# Changing a Nanobody Against a Lumazine-Binding Protein

The target is a lumazine-binding protein from Rhodobacterales, or possibly one domain of it. The site spans helices, strands and loops, and mixes aromatic and aliphatic side chains with acidic ones.

Target sequence: MRTSDDIAIRETIDRYVEGMRTADVALLRSAFHEHANMFGDFGDELMAAPIETLFDWASAELEPGATGADHRVEIGDIEIAGGVALARVHERGFFGGNAREFLTLVRSDEGWRISSKSWATVG

Starting nanobody: QVQLQESGGGLVQPGGSLRLSCAASGFNFSKSFMNWVRQAPEKGLEWVSAIFGNGDLTYYKDSVKGRFTVSRDNAKNTLYLQMNSLKPEDAAQYYCAKSNFFFRFNILYRGQGTQVTVSS

Here is the predicted structure of the unmutated complex.
Amino acid sequence: MRTSDDIAIRETIDRYVEGMRTADVALLRSAFHEHANMFGDFGDELMAAPIETLFDWASAELEPGATGADHRVEIGDIEIAGGVALARVHERGFFGGNAREFLTLVRSDEGWRISSKSWATVG
Amino acid sequence: QVQLQESGGGLVQPGGSLRLSCAASGFNFSKSFMNWVRQAPEKGLEWVSAIFGNGDLTYYKDSVKGRFTVSRDNAKNTLYLQMNSLKPEDAAQYYCAKSNFFFRFNILYRGQGTQVTVSS
Repeated sequence: MRTSDDIAIRETIDRYVEGMRTADVALLRSAFHEHANMFGDFGDELMAAPIETLFDWASAELEPGATGADHRVEIGDIEIAGGVALARVHERGFFGGNAREFLTLVRSDEGWRISSKSWATVG
Repeated sequence: QVQLQESGGGLVQPGGSLRLSCAASGFNFSKSFMNWVRQAPEKGLEWVSAIFGNGDLTYYKDSVKGRFTVSRDNAKNTLYLQMNSLKPEDAAQYYCAKSNFFFRFNILYRGQGTQVTVSS
């Protein structure tokens, strides 16, 4: 029962995941809109940065397989409204921990791209 | 291999200042996300501050914001923490730490630490 947009959005999120797993920064970058941002919940402080910060970190520090052999990603239902979308993502075994992520996506000339990534570590 | 060595701790009075240093080797320090963490007796590890590789972004625990300044000198592979207006609550063993970008308490490497004692 998935639309063509639902499938394309899941493929975009899969490019983020594969980019992280393989330390392929070009693939990772291809999942995001050029003006994308990210917000990370550190508990007592919020990290807020342009997505380029993730790519800079990945190019410097990420190694293939570093996300962990048990890294599993669950993409929840995707809510689509025209050219924008919302996705809930759970990353388990992600660097030995668990993360809950809320993504927004936009349709662009290059296909669907993540426009905002908000995440928090969960227990 | 990765080595981190903290220094600069000591005994100060409340309201005093200290500057901690952390010498790093064995990895690409200039691109690394780095942290200061601390541990007081009978307490768990507490995150204090973080800085990205080029120093553009810095983050602080609320209780130290405005009093502590994290910085780095990438040419010297050294991380710093300037601590001003020290309070008794700041007394702890301080560690510089290389941690995962997403999980600041998932410490990959840290040094042996340097002790900060604040007493009247």

All structures and outcomes here are computed predictions, unverified by measurement. Numbering is sequential along each chain and follows no antibody scheme. Target residues are always labelled as such; all others belong to the binder.

Of the nanobody's binding loops, CDR1 starts beside target A60 and E61, CDR2 lies against target M47, and CDR3 reaches target W57, F94 and F95. Each candidate is made from the parent, the best design so far.

## S32P, Y59R and N100P

In the parent, S32 of CDR1 grazes target E61, Y59 of CDR2 contacts target M47 and hydrogen-bonds to the target A48 backbone, and N100 of CDR3 meets target F95. It would seem that S32P, Y59R and N100P leave predicted affinity lower, so the parent stays.

No reliable pose emerges. The prolines may distort their loops by restricting the backbone, but no change is isolated.

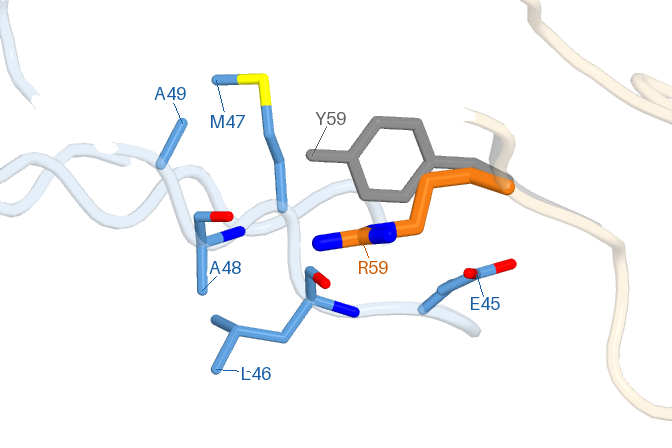
Y59R, laid onto the parent's pose near target E45, M47 and A48, with the old side chain gray, the new one orange and target residues blue. Only one of the repeated predictions is pictured each time, with dashes for its possible hydrogen bonds; the description keeps to bonds found in a majority of the models.

## G53H and N106R

G53 in CDR2 has no lasting contact, while N106 in CDR3 hydrogen-bonds to the target F95 backbone. Against the target, G53H with N106R makes for a better predicted binder, which becomes the parent.

H53 now rests on target A60 and R106 on target G96, while K65 gains a salt bridge to target E45. Giving position 53 a side chain plausibly adds contact surface, though either change could be responsible.

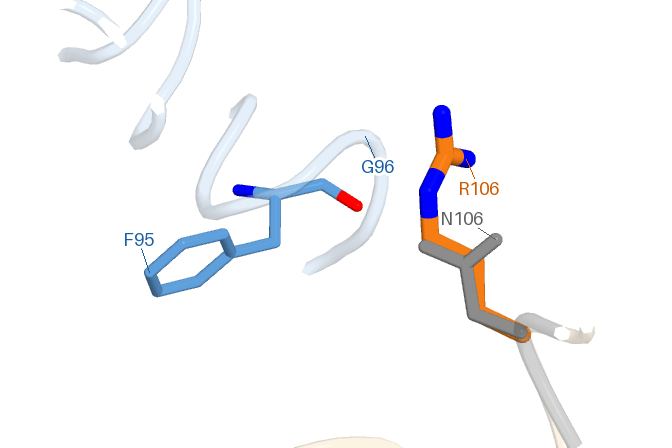
N106R beside target F95 and G96.

## N100Y, F102R and F103L

In CDR3, N100 touches target F95, F102 nestles among target M20, L54, W57 and W119, and F103 lies against target F94 and F95. When N100Y, F102R and F103L are introduced, predicted binding declines sharply, and the candidate is dropped.

The pose is uncertain. A likely cost is placing charged arginine in hydrophobic surroundings.

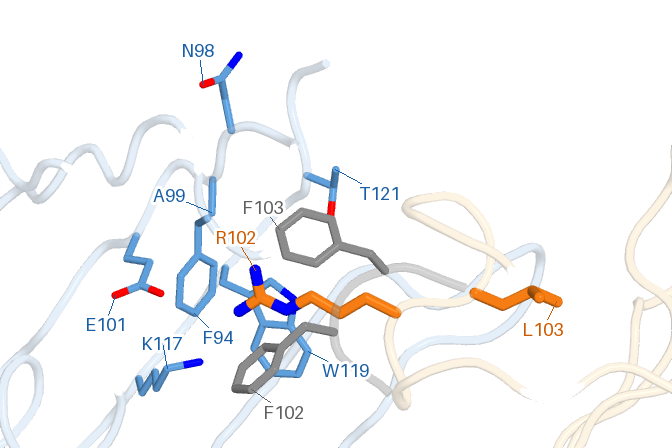
F102R and F103L with target F94, N98, W119 and T121.

## Y59R and F105N

Y59 lies against target E45 and M47, and F105 in CDR3 brushes target F42. The computed effect of Y59R and F105N on binding is an improvement, and both are kept.

R59 retains those neighbours, adding a salt bridge to target E45 and a hydrogen bond to the target L46 backbone. R104 also pairs with that glutamate as K65 lets go, while N105 has no stable contact. Better charge pairing is the probable reason. Y59R appeared earlier alongside prolines, so a losing combination need not condemn each member.

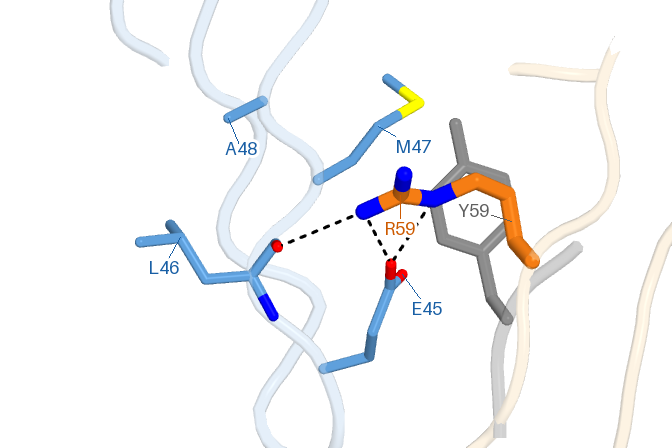
Y59R with target E45, L46 and M47.

## N54D, R59Y and R106N

N54 in CDR2 has no regular partner, R59 pairs with target E45, and R106 hydrogen-bonds to the backbone of target G96 and G123. Once N54D, R59Y and R106N are introduced, the nanobody becomes a weaker binder in the prediction. The parent stands.

Y59 keeps only target M47, and neither D54 nor N106 holds a contact. Target E45 loses its salt bridges to R59 and R104, which may explain the decline.

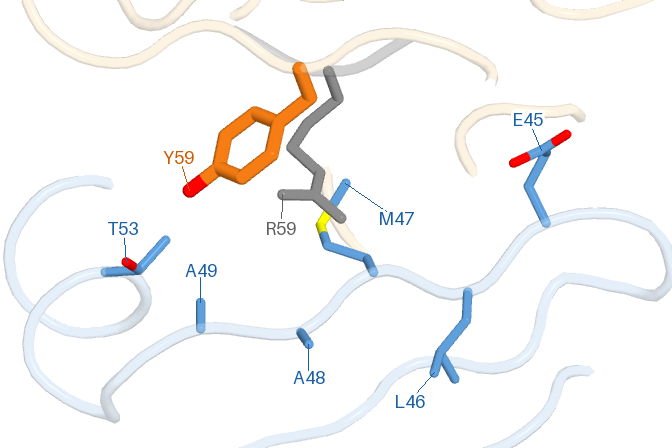
R59Y with target E45, L46, M47 and A48.

## F33S

F33 in CDR1 hydrogen-bonds to target E61 through its backbone. It would seem that F33S leaves modelled affinity higher, and serine is carried forward.

S33 keeps the backbone bond and adds one from its hydroxyl, suggesting that a small donor suits this carboxylate. The pose also shifts: framework K61 and D62 settle against target D44, while K98 loses its salt bridge to target E61. The gain belongs to this lone change, though it may act partly through that repositioning.

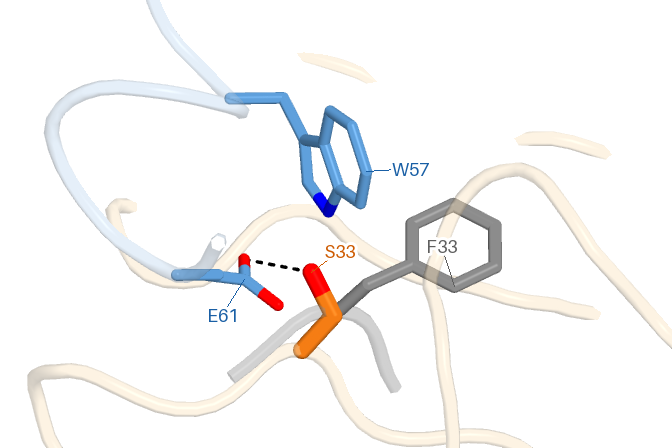
F33S beside target W57 and E61.

## S33Y, N105Q and R106Y

S33 bonds to target E61, N105 now rests on target G96, and R106 skims the same glycine. Together, S33Y, N105Q and R106Y make for a far worse predicted binder and are discarded.

Y33 retains only the backbone bond, and Q105 has no steady partner. Y106 meets target F95 and K98 regains target E61, but these gains apparently cannot replace what the smaller polar residues provide.

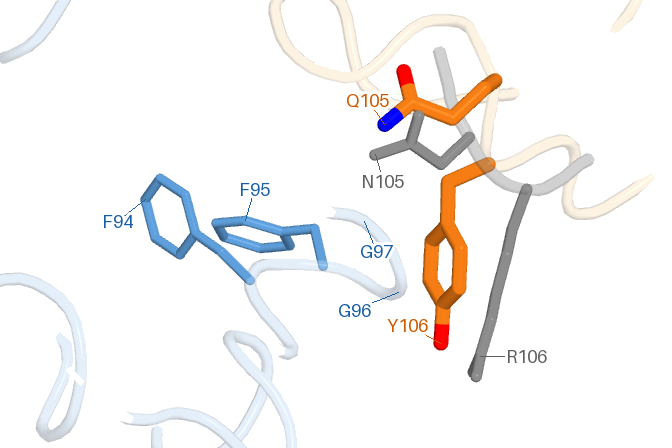
N105Q and R106Y with target F94, F95, G96 and G97.

## S32K, S33I and R59H

S32 lightly touches target E61, S33 bonds to it, and R59 spans target F42, E45 and M47. When S32K, S33I and R59H enter the parent, computed binding declines, so none is kept.

In a shifted pose, K32 contacts target E61, I33 meets target W57, and H59 holds only target M47. Losing the serine's hydrogen bond and the arginine's salt bridge probably outweighs the new packing.

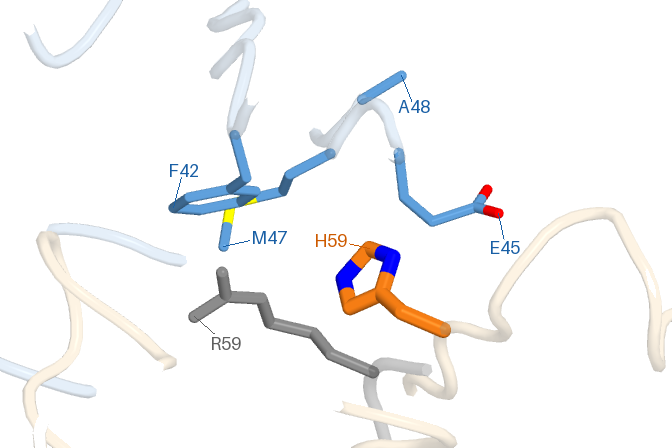
R59H with target F42, E45 and M47.

## R59V

R59 lies along target F42 and M47 and forms a salt bridge with target E45. The predicted effect of R59V on binding, judged against the parent, is a large reduction. Arginine stays.

V59 touches only target E45 and cannot pair with its charge. D62 and R104 also lose their bonds to target D44, so the long cationic side chain seems to support a wider network on this acidic loop.

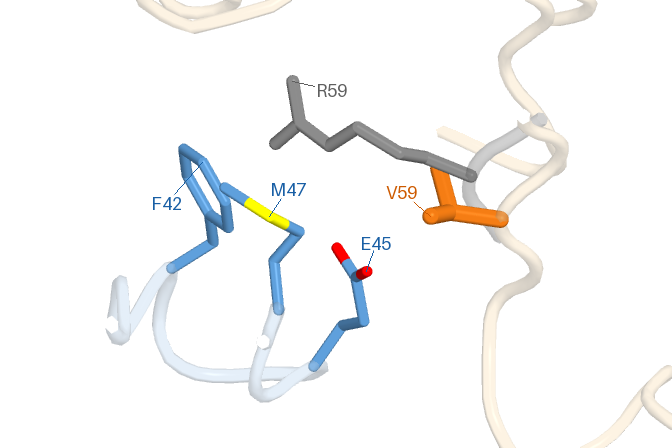
R59V with target F42, E45 and M47.

## N105L

N105 sits against target G96. Once N105L is introduced, the nanobody is expected to become a much weaker binder, and the change is rejected.

L105 finds no lasting contact, the pose moves, and D62 leaves target D44, although other CDR3 residues gain contacts. Leucine is similar in size to asparagine, which suggests that polarity matters beside this loop's backbone.

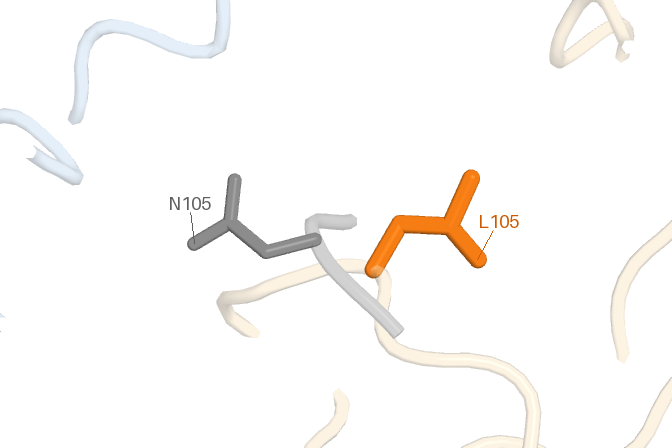
N105L, with the parent laid onto the new pose and no target residue close enough to draw.

## S32R, S33P and N100D

S32 grazes target E61, S33 hydrogen-bonds to it, and N100 now leans on target W57. It would seem that S32R, S33P and N100D leave predicted affinity far lower, so the parent remains.

Without a dependable pose, contacts cannot explain this. Proline lacks both the backbone NH and the hydroxyl of serine, making it a reasonable suspect.

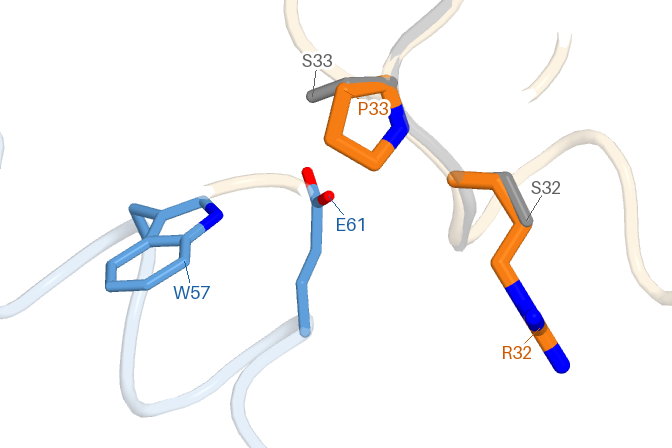
S32R and S33P, laid onto the parent's pose near target W57 and E61.

## F102R and F103M

F102 contacts target M38, M47, T53, L54 and W57, while F103 meets target M20, W57, F94 and F95. F102R with F103M makes for a far worse binder in the model, and both phenylalanines stay.

The candidate cannot be placed reliably. Methionine is still hydrophobic, so the arginine's charge may be the larger problem, but the two effects are not separated.

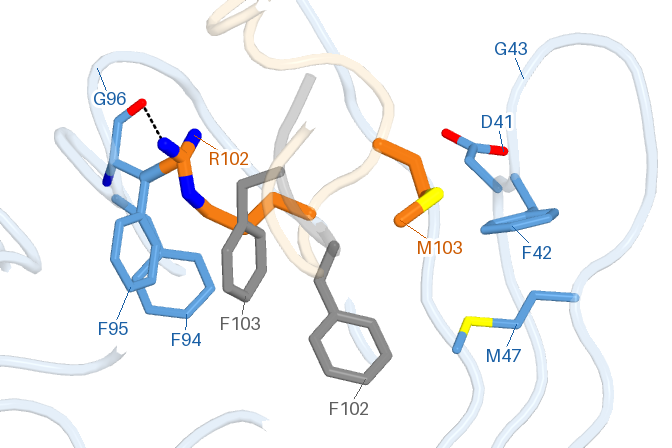
F102R and F103M with target F42, M47, F94 and F95.

## K31R, N100F and F102L

K31 in CDR1 skims target A60 and E61, N100 touches target W57, and F102 occupies the patch around target L54. When K31R, N100F and F102L are introduced, predicted binding improves, giving a new parent.

R31 hydrogen-bonds to the target A60 backbone, F100 spans target W57 and F95, and L102 keeps its predecessor's contacts except target T53. A ring between two target aromatics is a plausible gain, though the credit belongs to the set.

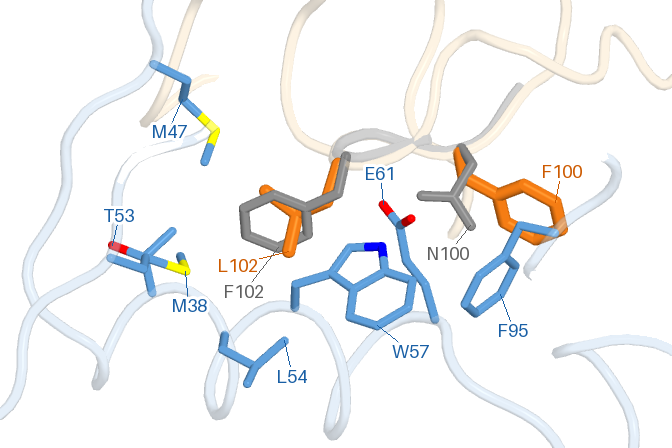
F102L and N100F with target M38, M47, L54, W57 and F95.

## L57N, R59M and F103W

L57 in CDR2 brushes target T53, R59 pairs with target E45, and F103 sits among target M20, W57, F94 and F95. The modelled effect of L57N, R59M and F103W on binding is a steep reduction, and the parent is retained.

N57 remains marginal and M59 only grazes target M47. The pose shifts, with W103 leaving target M20 and W57 for target N98, A99 and T121. Given the R59V result, the lost charge could suffice, though tryptophan's bulk may contribute.

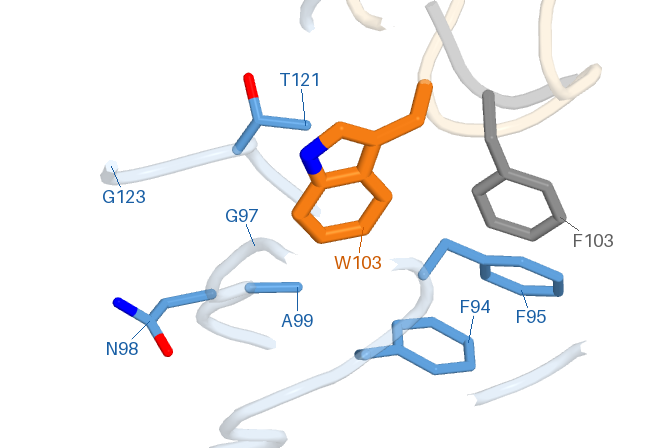
F103W with target F94, F95, N98 and T121.

## L102F, F103T and R106D

L102 contacts target M38, M47, L54 and W57, F103 lies in the neighbouring aromatic cluster, and R106 just reaches target F95. Once L102F, F103T and R106D are introduced, the nanobody becomes a weaker predicted binder, and the candidate is set aside.

F102 adds target T53 and W119, but T103 keeps only target F95, and D106 stays peripheral. Threonine is probably too small and polar to replace the ring.

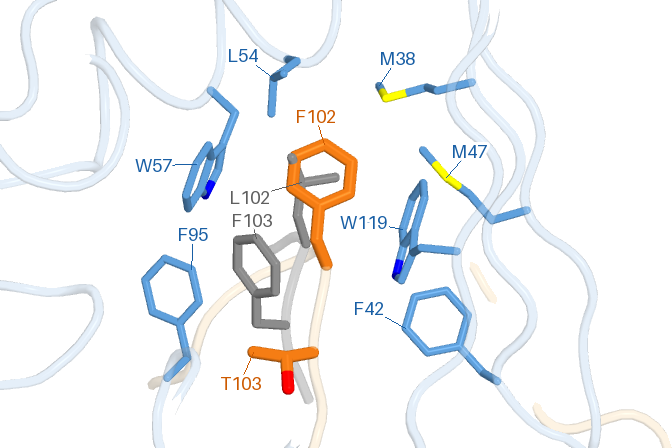
L102F and F103T with target M38, L54, W57, F95 and W119.

## F52L, F101I and L102F

F52 in CDR2 rests on target D56 and W57, F101 in CDR3 grazes target W57 and E61, and L102 fills the patch around target L54. It would seem that F52L, F101I and L102F leave computed affinity higher, and all three are kept.

L52 and I101 both lie against target W57, and F102 regains target T53. R31, H53 and L57 pick up target S59, D56 and T53, respectively. Trimming two rings may let the loops sit more snugly on this helix.

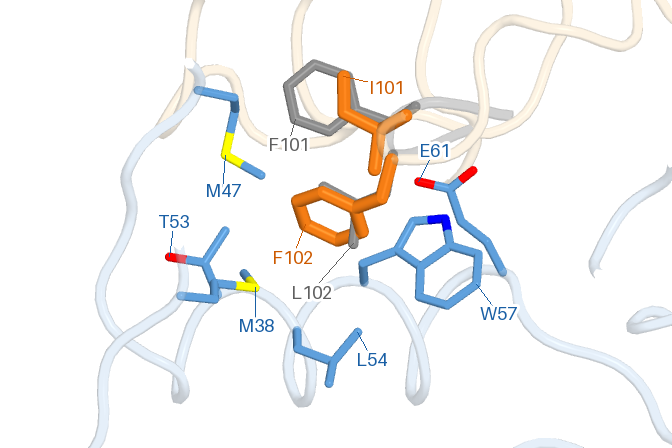
L102F and F101I with target M38, M47, T53, L54 and W57.

## S33R

S33 holds target E61 through both backbone and hydroxyl. Against the target, S33R makes for a far worse predicted binder, so serine remains.

No trustworthy pose is available. Although arginine complements glutamate in charge, it is probably too large here, in keeping with serine's advantage over phenylalanine.

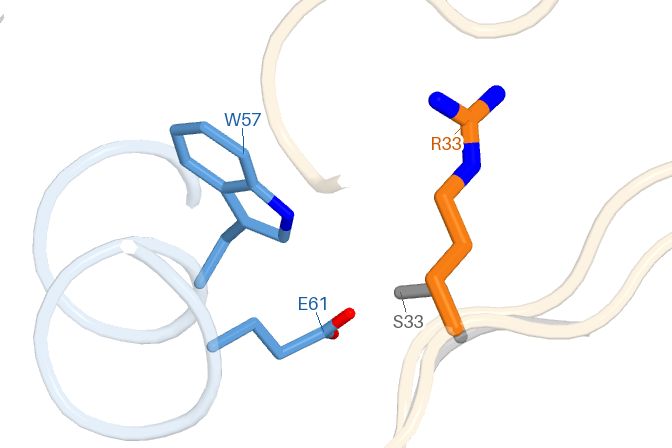
S33R, laid onto the parent's pose near target W57 and E61.

## R59Y and F100H

R59 forms its salt bridge with target E45, and F100 spans target W57 and F95. When R59Y and F100H are introduced into the parent, modelled binding declines greatly, and neither is adopted.

The pose is unresolved. Tyrosine removes a positive charge and histidine makes a hydrophobic position more polar, so either could contribute.

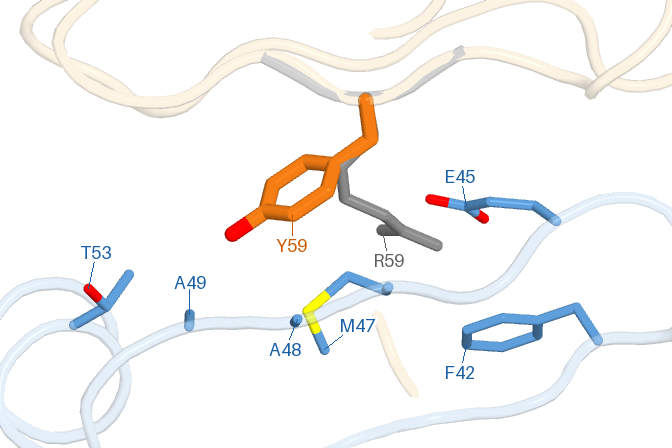
R59Y, laid onto the parent's pose near target F42, E45 and M47.

## The resulting design

The best design is the candidate that introduces F52L, F101I and L102F, and it is predicted to bind far better than the starting nanobody. Overall it carries K31R, F33S, F52L, G53H, Y59R, N100F, F101I, F105N and N106R.

Final sequence: QVQLQESGGGLVQPGGSLRLSCAASGFNFSRSSMNWVRQAPEKGLEWVSAILHNGDLTRYKDSVKGRFTVSRDNAKNTLYLQMNSLKPEDAAQYYCAKSFIFFRNRILYRGQGTQVTVSS

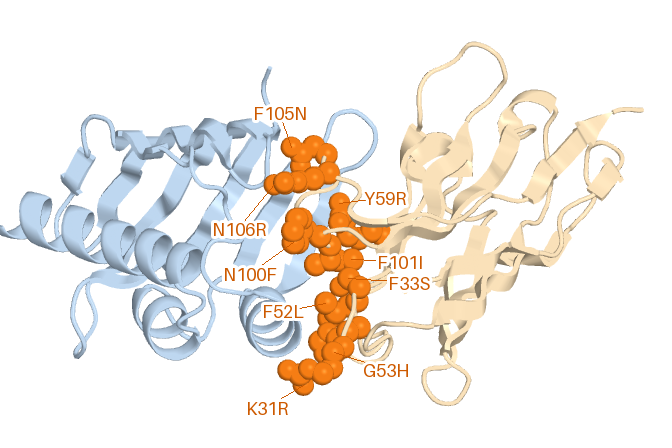
The whole final complex, with the target pale blue, the binder pale orange and side chains that differ from the start as orange spheres.

## What this target wants from a binder

The predictions favor a hydrophobic CDR3 around target W57. F100 and F103 also cover target F95, while I101 and the CDR2 residue L52 supply aliphatic packing. Position 102 faces target M38, M47 and L54, and both phenylalanine and leucine appear there in improved candidates.

At the acidic loop, they favor long, positive side chains: R59 for target E45, K61 for target D44, and R104 for both. Small polar residues are preferred at position 33, where serine bonds to target E61, and at 105, where asparagine bonds to the backbone of target F95 and G96. R31 and H53 add contacts around target A60, though neither is tested alone.

The clearest things to avoid, each predicted to be very costly on its own, are valine at 59, arginine at 33 and leucine at 105. With less certainty, because the changes come in groups, the predictions also disfavor arginine at 102, replacing F103, and prolines at 32, 33 or 100.